The surface this binder covers is mostly helical, with exposed leucine, isoleucine, methionine and phenylalanine side chains set among polar and charged ones, and a loop and a short stretch of strand alongside. It belongs to a polymerase nucleotidyl transferase domain-containing protein from Spirosoma.

The target sequence, which may be one domain of that protein, is: MPSIEFDVHGNLQPYTVITLTIEEFKQAFVTAFPDSERRSLLFDTFLMHVTNFRITANEEFFVWVDGSFITRKTNPSDIDFVIFLDADCYTRHEEQAAFFRQQRFLPNKLIDGYFVQVYPEDHRQRNWYESDRLRWLQDFGISLAGRKKGIVQLNF

The starting minibinder, 76 residues long, is: MAKKKKSSKKGKKLSKTQKEILKNLSKYFKDPKKLRKLLIEFREENPDENLEDAKTAQEKYDIGNKIATYLMKFFF

All structures and binding outcomes here are computed, and none is measured.

In the starting model, the binder's first helix lies against target R54, I55, N58 and E60. Its third helix runs from target F99 and F100, past N52 and I55, to M48 and L47. Each variant makes one substitution in the working design, meaning the best design so far, and is compared with it. The starting sequence is the first working design.

True or false: compared with the working design, Q to E at position 58 changes binding to the target very little.

True, as predicted, and the working design stays as it is. Binder Q58, in the third helix, rests against target F99, and glutamate does the same. The two side chains have nearly the same shape, which suggests that this contact tolerates an added negative charge.

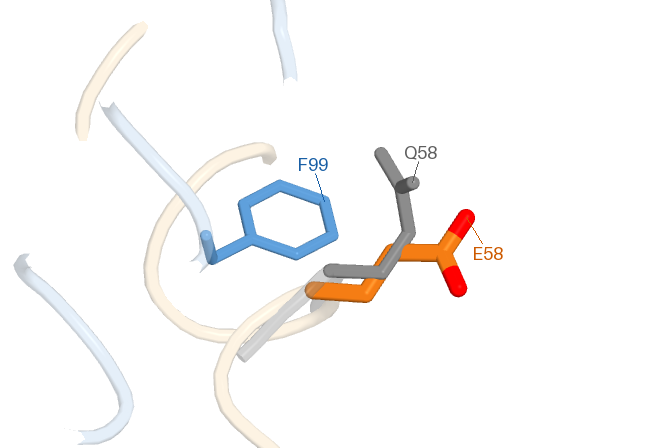
Q to E at position 58 is shown beside target F99, with the old side chain gray, the new one orange and the target residue blue. Here and below, any dashes link polar atoms that lie close in one sampled model; only those that persist from model to model count as bonds in the text.

How does F to I at position 76 rate as a modification to binding?

Neutral, most likely: predicted binding is about the same, so F76 stays. This last residue of the binder lies against target I22 and L47, whereas isoleucine finds no lasting partner. Elsewhere, binder Y28 gains contact with target N155 and a hydrogen bond to the backbone of target F156, and binder F29 reaches target I22. These gains may offset the loss of the ring.

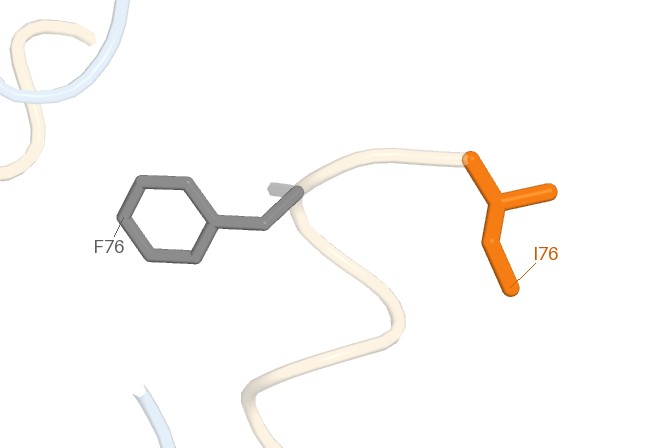
F to I at position 76 is shown with the old binder laid onto the new pose and no target residue near enough to draw.

Would the variant with Q to M at position 58 outcompete the working design for the target?

No, it is predicted to lose by a wide margin. Glutamine leans on target F99, but with methionine the binder cannot be placed reliably on the target. Since glutamate is tolerated, the position may prefer a polar tip, although there are no new contacts to explain so large a drop.

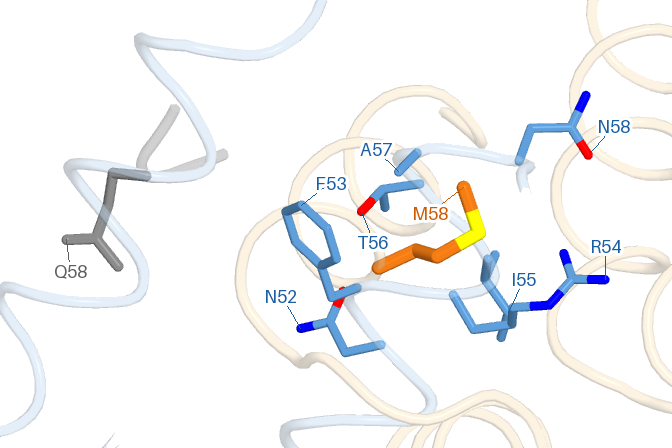
Q to M at position 58 is laid onto the earlier design's pose, with target residues N52 through N58.

If A to Q at position 68 were the only difference from the working design, would binding remain the same?

No, predicted binding would fall sharply. Binder A68, in the third helix, sits against target T51 and N52, and the glutamine variant has no dependable bound arrangement. A methyl group lets two helices approach closely, so the likely trouble is a lack of room for a longer, polar side chain.

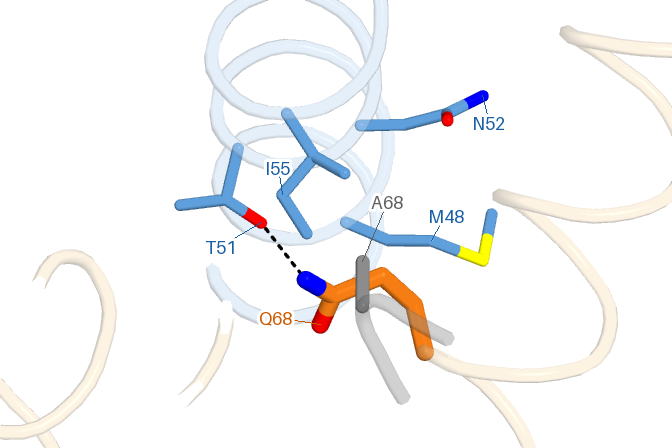
A to Q at position 68 appears with target M48, T51, N52 and I55.

True or false: L to T at position 25 makes little difference to the working design's binding.

True; the two are predicted to bind about equally, and leucine is retained. Binder L25, in the first helix, presses on target R54 and I55, while the shorter threonine only grazes I55. Binder F75 also takes over from F76 against target L47. The contacts do not show why the thinner packing costs so little.

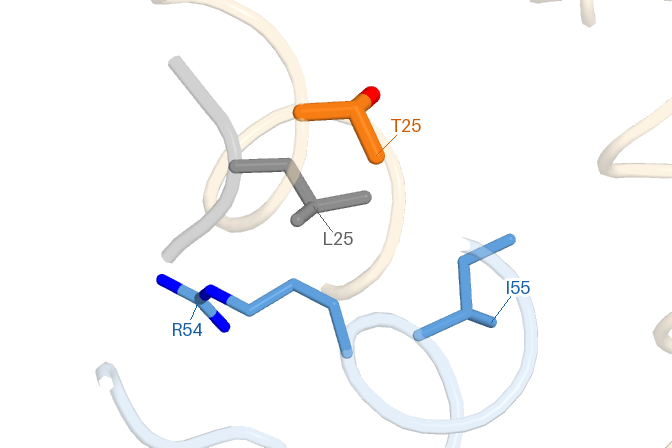
L to T at position 25 appears with target R54 and I55.

How should I to T at position 67 be rated for its effect on binding?

Very harmful, according to the prediction. Binder I67, in the third helix, meets target I55, a pairing of two hydrophobic side chains. With threonine, no convincing complex emerges. Threonine keeps the branched shape but is smaller and carries a hydroxyl, so it probably covers this nonpolar spot poorly.

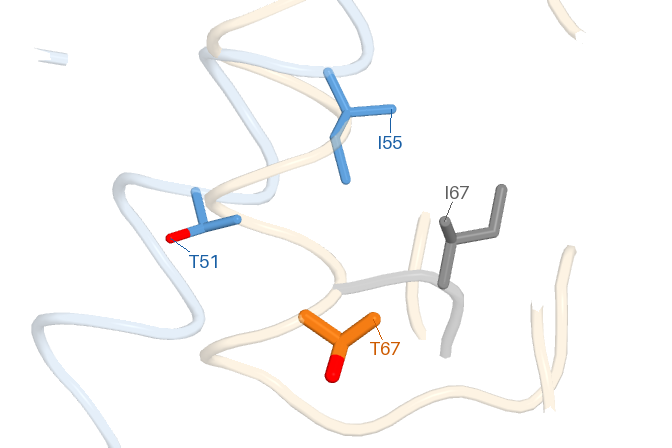
I to T at position 67 is laid onto the earlier design's pose, with target T51 and I55.

Would a variant carrying K to M at position 27 beat the working design to the target?

No, it is expected to lose. Binder K27, in the first helix, forms a salt bridge with E60 in a target loop, and methionine holds no consistent contact with the target. It has much of lysine's length but no charge, which points to the lost ion pair as the cause.

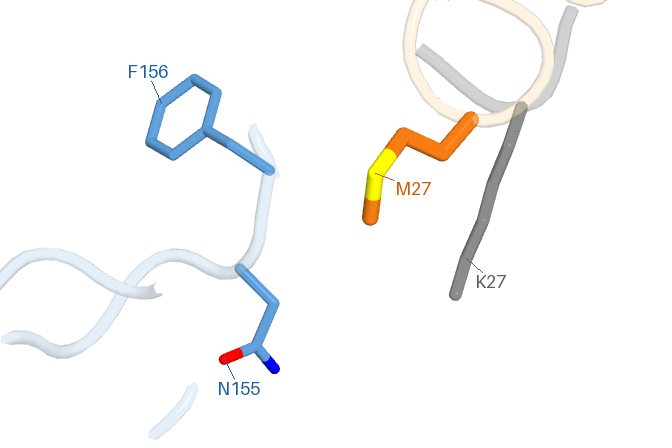
K to M at position 27 is shown with the old binder laid onto the new pose, alongside target N155 and F156.

With N to Q at position 24 as the only change, would binding stay the same?

No, modelled binding would decrease greatly. Binder N24, in the first helix, hydrogen bonds to target R54 through both backbone and side chain. It also nestles against target N58, bonding to that residue's side chain and backbone. Glutamine keeps only a bond to R54, and binder L25 loses touch with target I55. The extra methylene seems to carry the amide out of register with its partners.

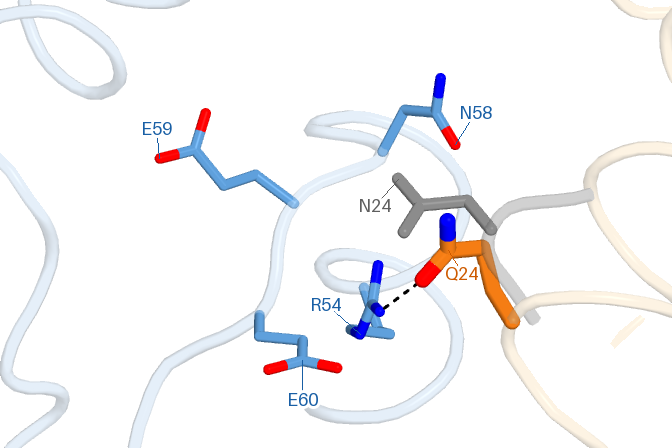
N to Q at position 24 appears with target R54, N58, E59 and E60.

True or false: compared with the working design, I to K at position 67 changes binding very little.

False; predicted binding deteriorates severely. Isoleucine covers target I55, whereas the lysine variant settles into no trustworthy position. Burying a charge against a hydrophobic side chain is costly, and together with the threonine result this suggests that position 67 needs to be nonpolar.

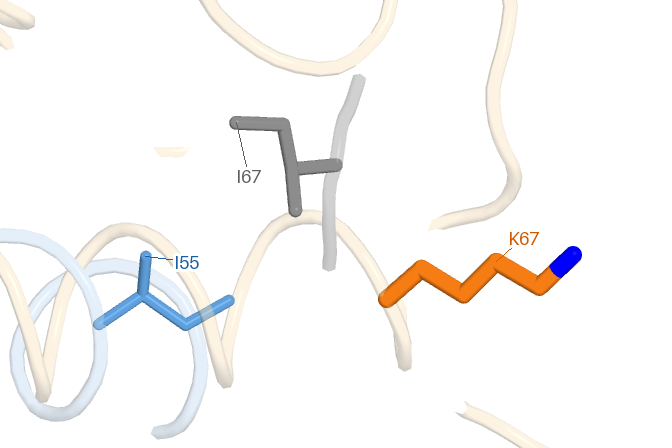
I to K at position 67 is laid onto the earlier design's pose, with target I55.

What rating does L to A at position 51 earn for binding?

Harmful, most likely, with weaker binding predicted. Binder L51 reaches from a loop to target T56, and alanine is too short to hold that contact. Binder L25 also comes away from target I55. A new hydrogen bond from the backbone of binder A57 to target Q96 apparently does not repay the lost packing.

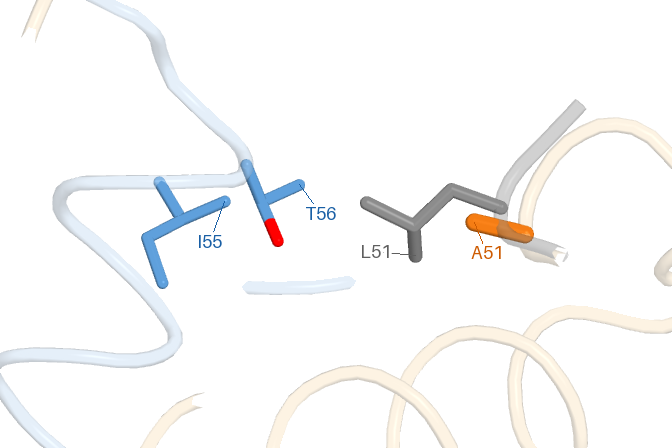
L to A at position 51 appears with target I55 and T56.

Would the variant with L to F at position 71 outcompete the working design?

No, the prediction is that it would lose. Binder L71, in the third helix, only brushes target I55. Phenylalanine makes fuller contact there, and binder K27 gains packing against target E60, but binder I21 loses its own hold on I55. The ring may simply displace a neighbour that already serves that spot.

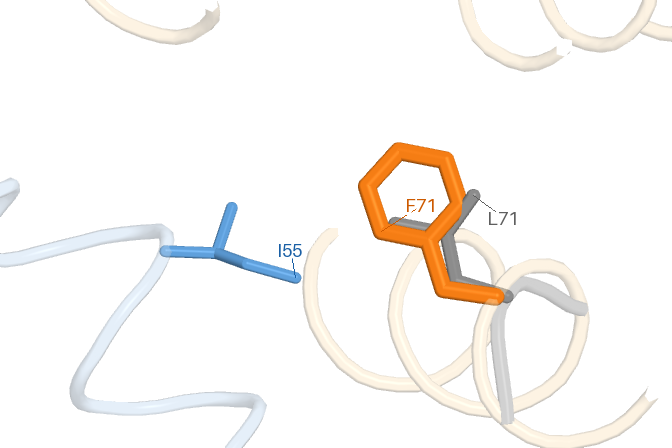
L to F at position 71 appears with target I55.

If G to A at position 64 were the only difference, would binding remain the same?

No, predicted binding would increase, and this variant becomes the working design. Binder G64, in the third helix, hardly reaches target N52 and T56, while alanine fits against N52 and I55. Binder Y61 gains a hydrogen bond to target Q103 but gives up contact with F100, and binder F76 picks up target F43. The methyl group plausibly fills a small gap, and alanine's greater preference for helices may help too.

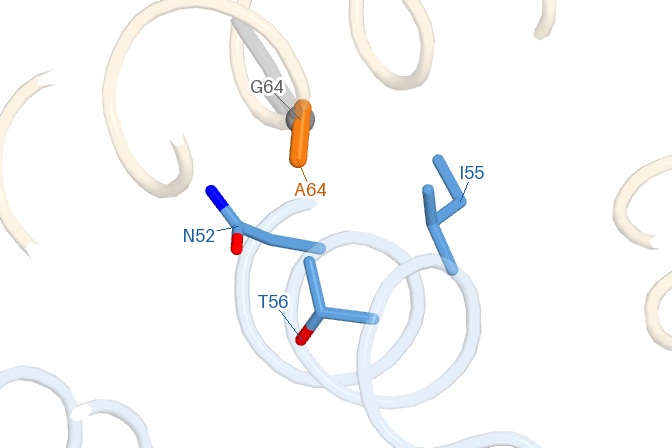
G to A at position 64 appears with target N52, I55 and T56.

True or false: with binder A64 in place, N to Q at position 24 changes binding very little.

False; computed binding deteriorates. In this working design, binder N24 hydrogen bonds to target R54 and N58 and lies against R54. Glutamine bonds to R54 but touches N58 without bonding to it. Binder L25 and F29 also leave target T51, and binder Y61 loses its bond to target Q103. Both glutamine variants lack the bond to N58, so asparagine's shorter reach appears to matter.

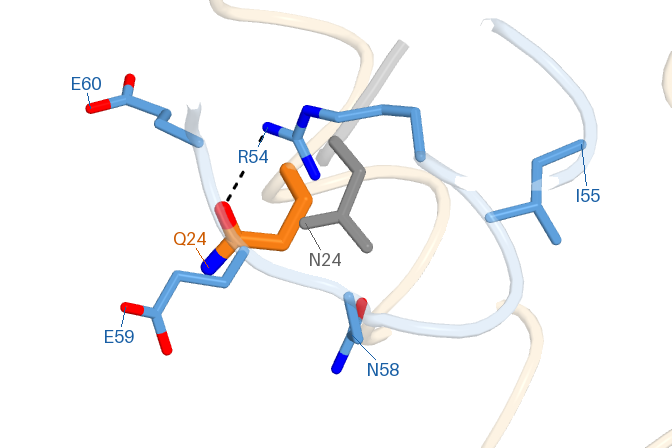
N to Q at position 24 appears with target R54, I55, N58, E59 and E60.

How does M to V at position 72 rate as a modification to binding?

Beneficial, most likely: predicted binding improves, and V72 joins A64 in the working design. From the third helix, methionine and valine both contact target D44, L47 and M48, so the differences lie elsewhere. Binder Y28, F29 and T69 gain contacts with target R54, L47 and M48, respectively. Binder F29 leaves target T51, and hydrogen bonds from binder N24 to target R54 and binder Y61 to target H49 disappear. The compact valine may let the binder settle closer, though this mixed exchange does not establish a cause.

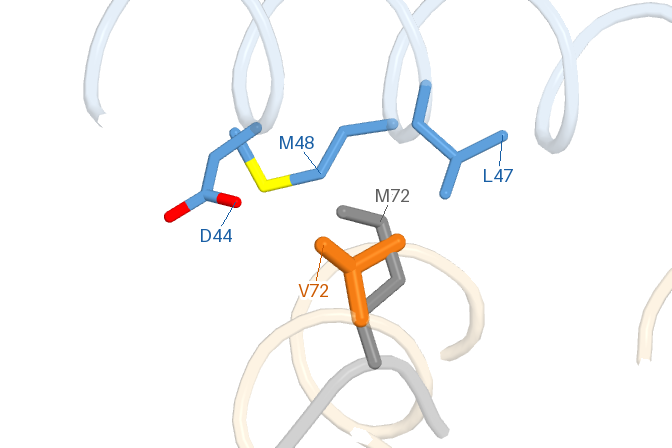
M to V at position 72 appears with target D44, L47 and M48.

Would a variant with Y to E at position 61 outcompete the working design for the target?

No, it is predicted to lose heavily. Binder Y61, in the third helix, lies against target N52, F99 and F100, with hydrogen bonds from its backbone to N52 and its side chain to Q103. Glutamate merely skims target N52, T56 and Q96. Binder F29, A57 and Q58 lose target L47, E95 and F99, respectively, although binder F76 gains target E23. A smaller, charged side chain is probably a poor replacement for a ring beside two phenylalanines.

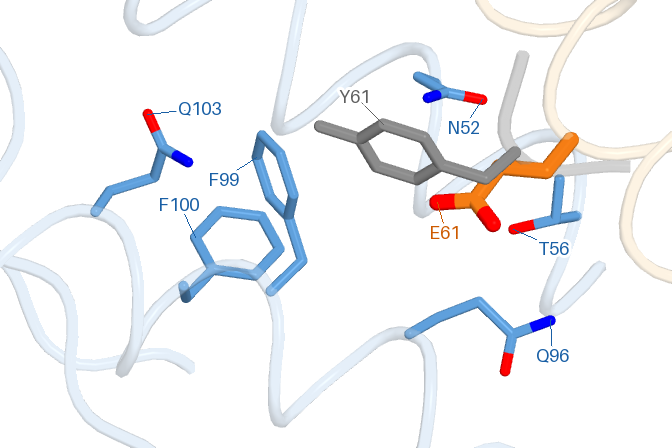
Y to E at position 61 appears with target N52, T56, Q96, F99, F100 and Q103.

If A to G at position 57 were the sole change, would binding remain the same?

Yes, it is expected to stay about the same, and alanine is kept. Binder A57, in the third helix, touches target E95 and F99, while glycine makes only glancing contact with Q96. Binder T69 loses target M48, and binder F76 gains target E23. This methyl group seems to contribute little overall.

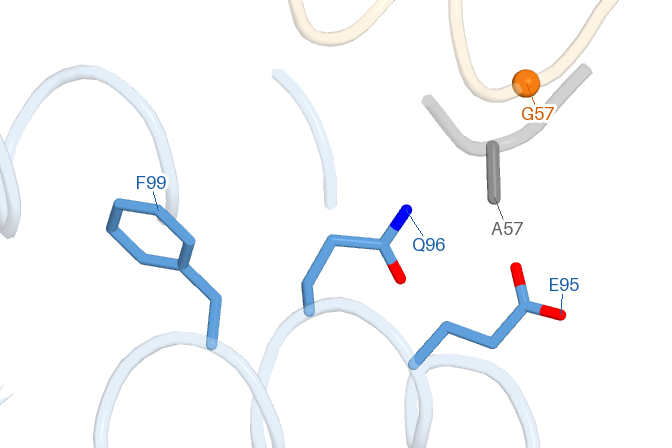
A to G at position 57 appears with target E95, Q96 and F99.

True or false: in the working design carrying A64 and V72, I to T at position 67 changes binding very little.

False; binding is predicted to weaken. Threonine does maintain isoleucine's contact with target I55. Binder F29 loses target L47, while the backbone of binder F76 gains a hydrogen bond to target K26. The penalty is milder than before, perhaps because the improved interface holds the binder in place, but a polar side chain still seems an inferior partner for target I55.

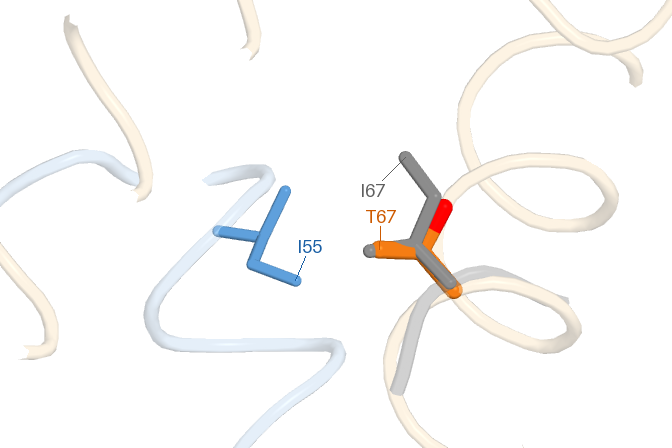
I to T at position 67 appears with target I55.

How does L to T at position 25 rate for binding in this working design?

Harmful, by prediction, so leucine stays. Binder L25 now spans target T51, R54 and I55, and threonine scarcely reaches I55. Binder K27, V72 and F76 lose packing against target E60, D44 and L47, respectively, although binder Y61 regains its bond to target H49 and binder F75 meets target L47. The same substitution is neutral in the starting design, where leucine does not reach target T51, so there may now be more to lose.

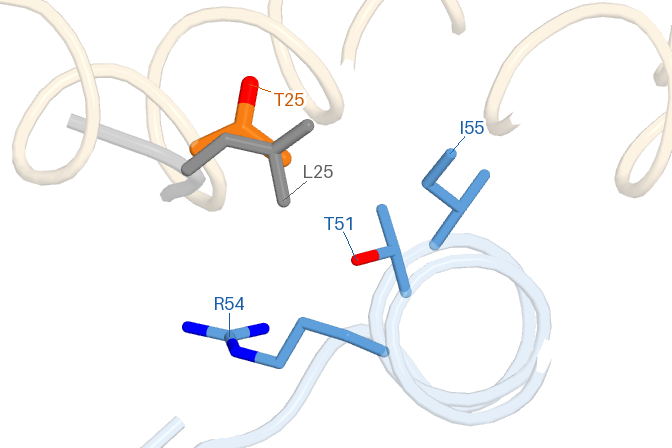
L to T at position 25 appears with target T51, R54 and I55.

The best design overall carries G to A at position 64 and M to V at position 72. It is predicted to bind far better than the starting design, and its interface is modelled with confidence.

Its sequence is: MAKKKKSSKKGKKLSKTQKEILKNLSKYFKDPKKLRKLLIEFREENPDENLEDAKTAQEKYDIANKIATYLVKFFF

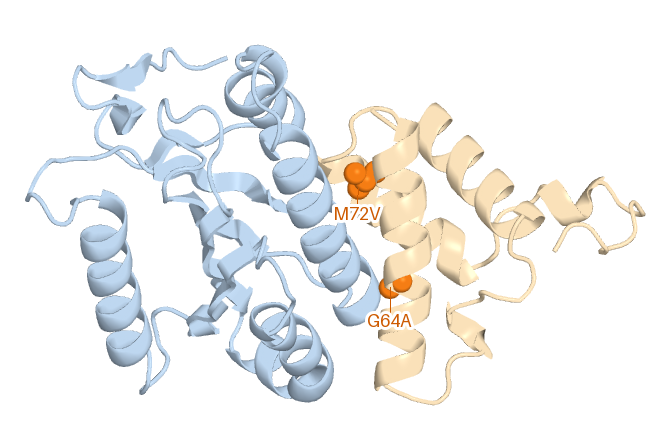
The whole final complex is shown with the target pale blue, the binder pale orange and the substituted side chains at positions 64 and 72 as orange spheres.

Against this target, the predictions favor a binder that surrounds target I55 with aliphatic side chains, here I21, L25, A64 and I67. Where the binder's third helix meets target L47, M48, T51 and N52, they favor compact residues: alanine over glycine at 64, alanine over glutamine at 68, and valine over methionine at 72. They also favor tyrosine at binder position 61, offering a ring to target F99 and F100 and a hydroxyl to Q103. The preferred polar partners are binder N24 for target N58 and binder K27 for target E60. Leucine is preferred to alanine at binder position 51, though that comparison comes only from the starting design.

The predictions argue against polar or charged residues at binder position 67, threonine at 25 in the improved interface, glutamate at 61, a longer amide at 24, phenylalanine at 71, and methionine at 27 or 58. They leave more freedom at the ends of the interface, where the binder tolerates glycine at 57, glutamate at 58 or isoleucine at 76, and favor a close, largely nonpolar fit at its centre.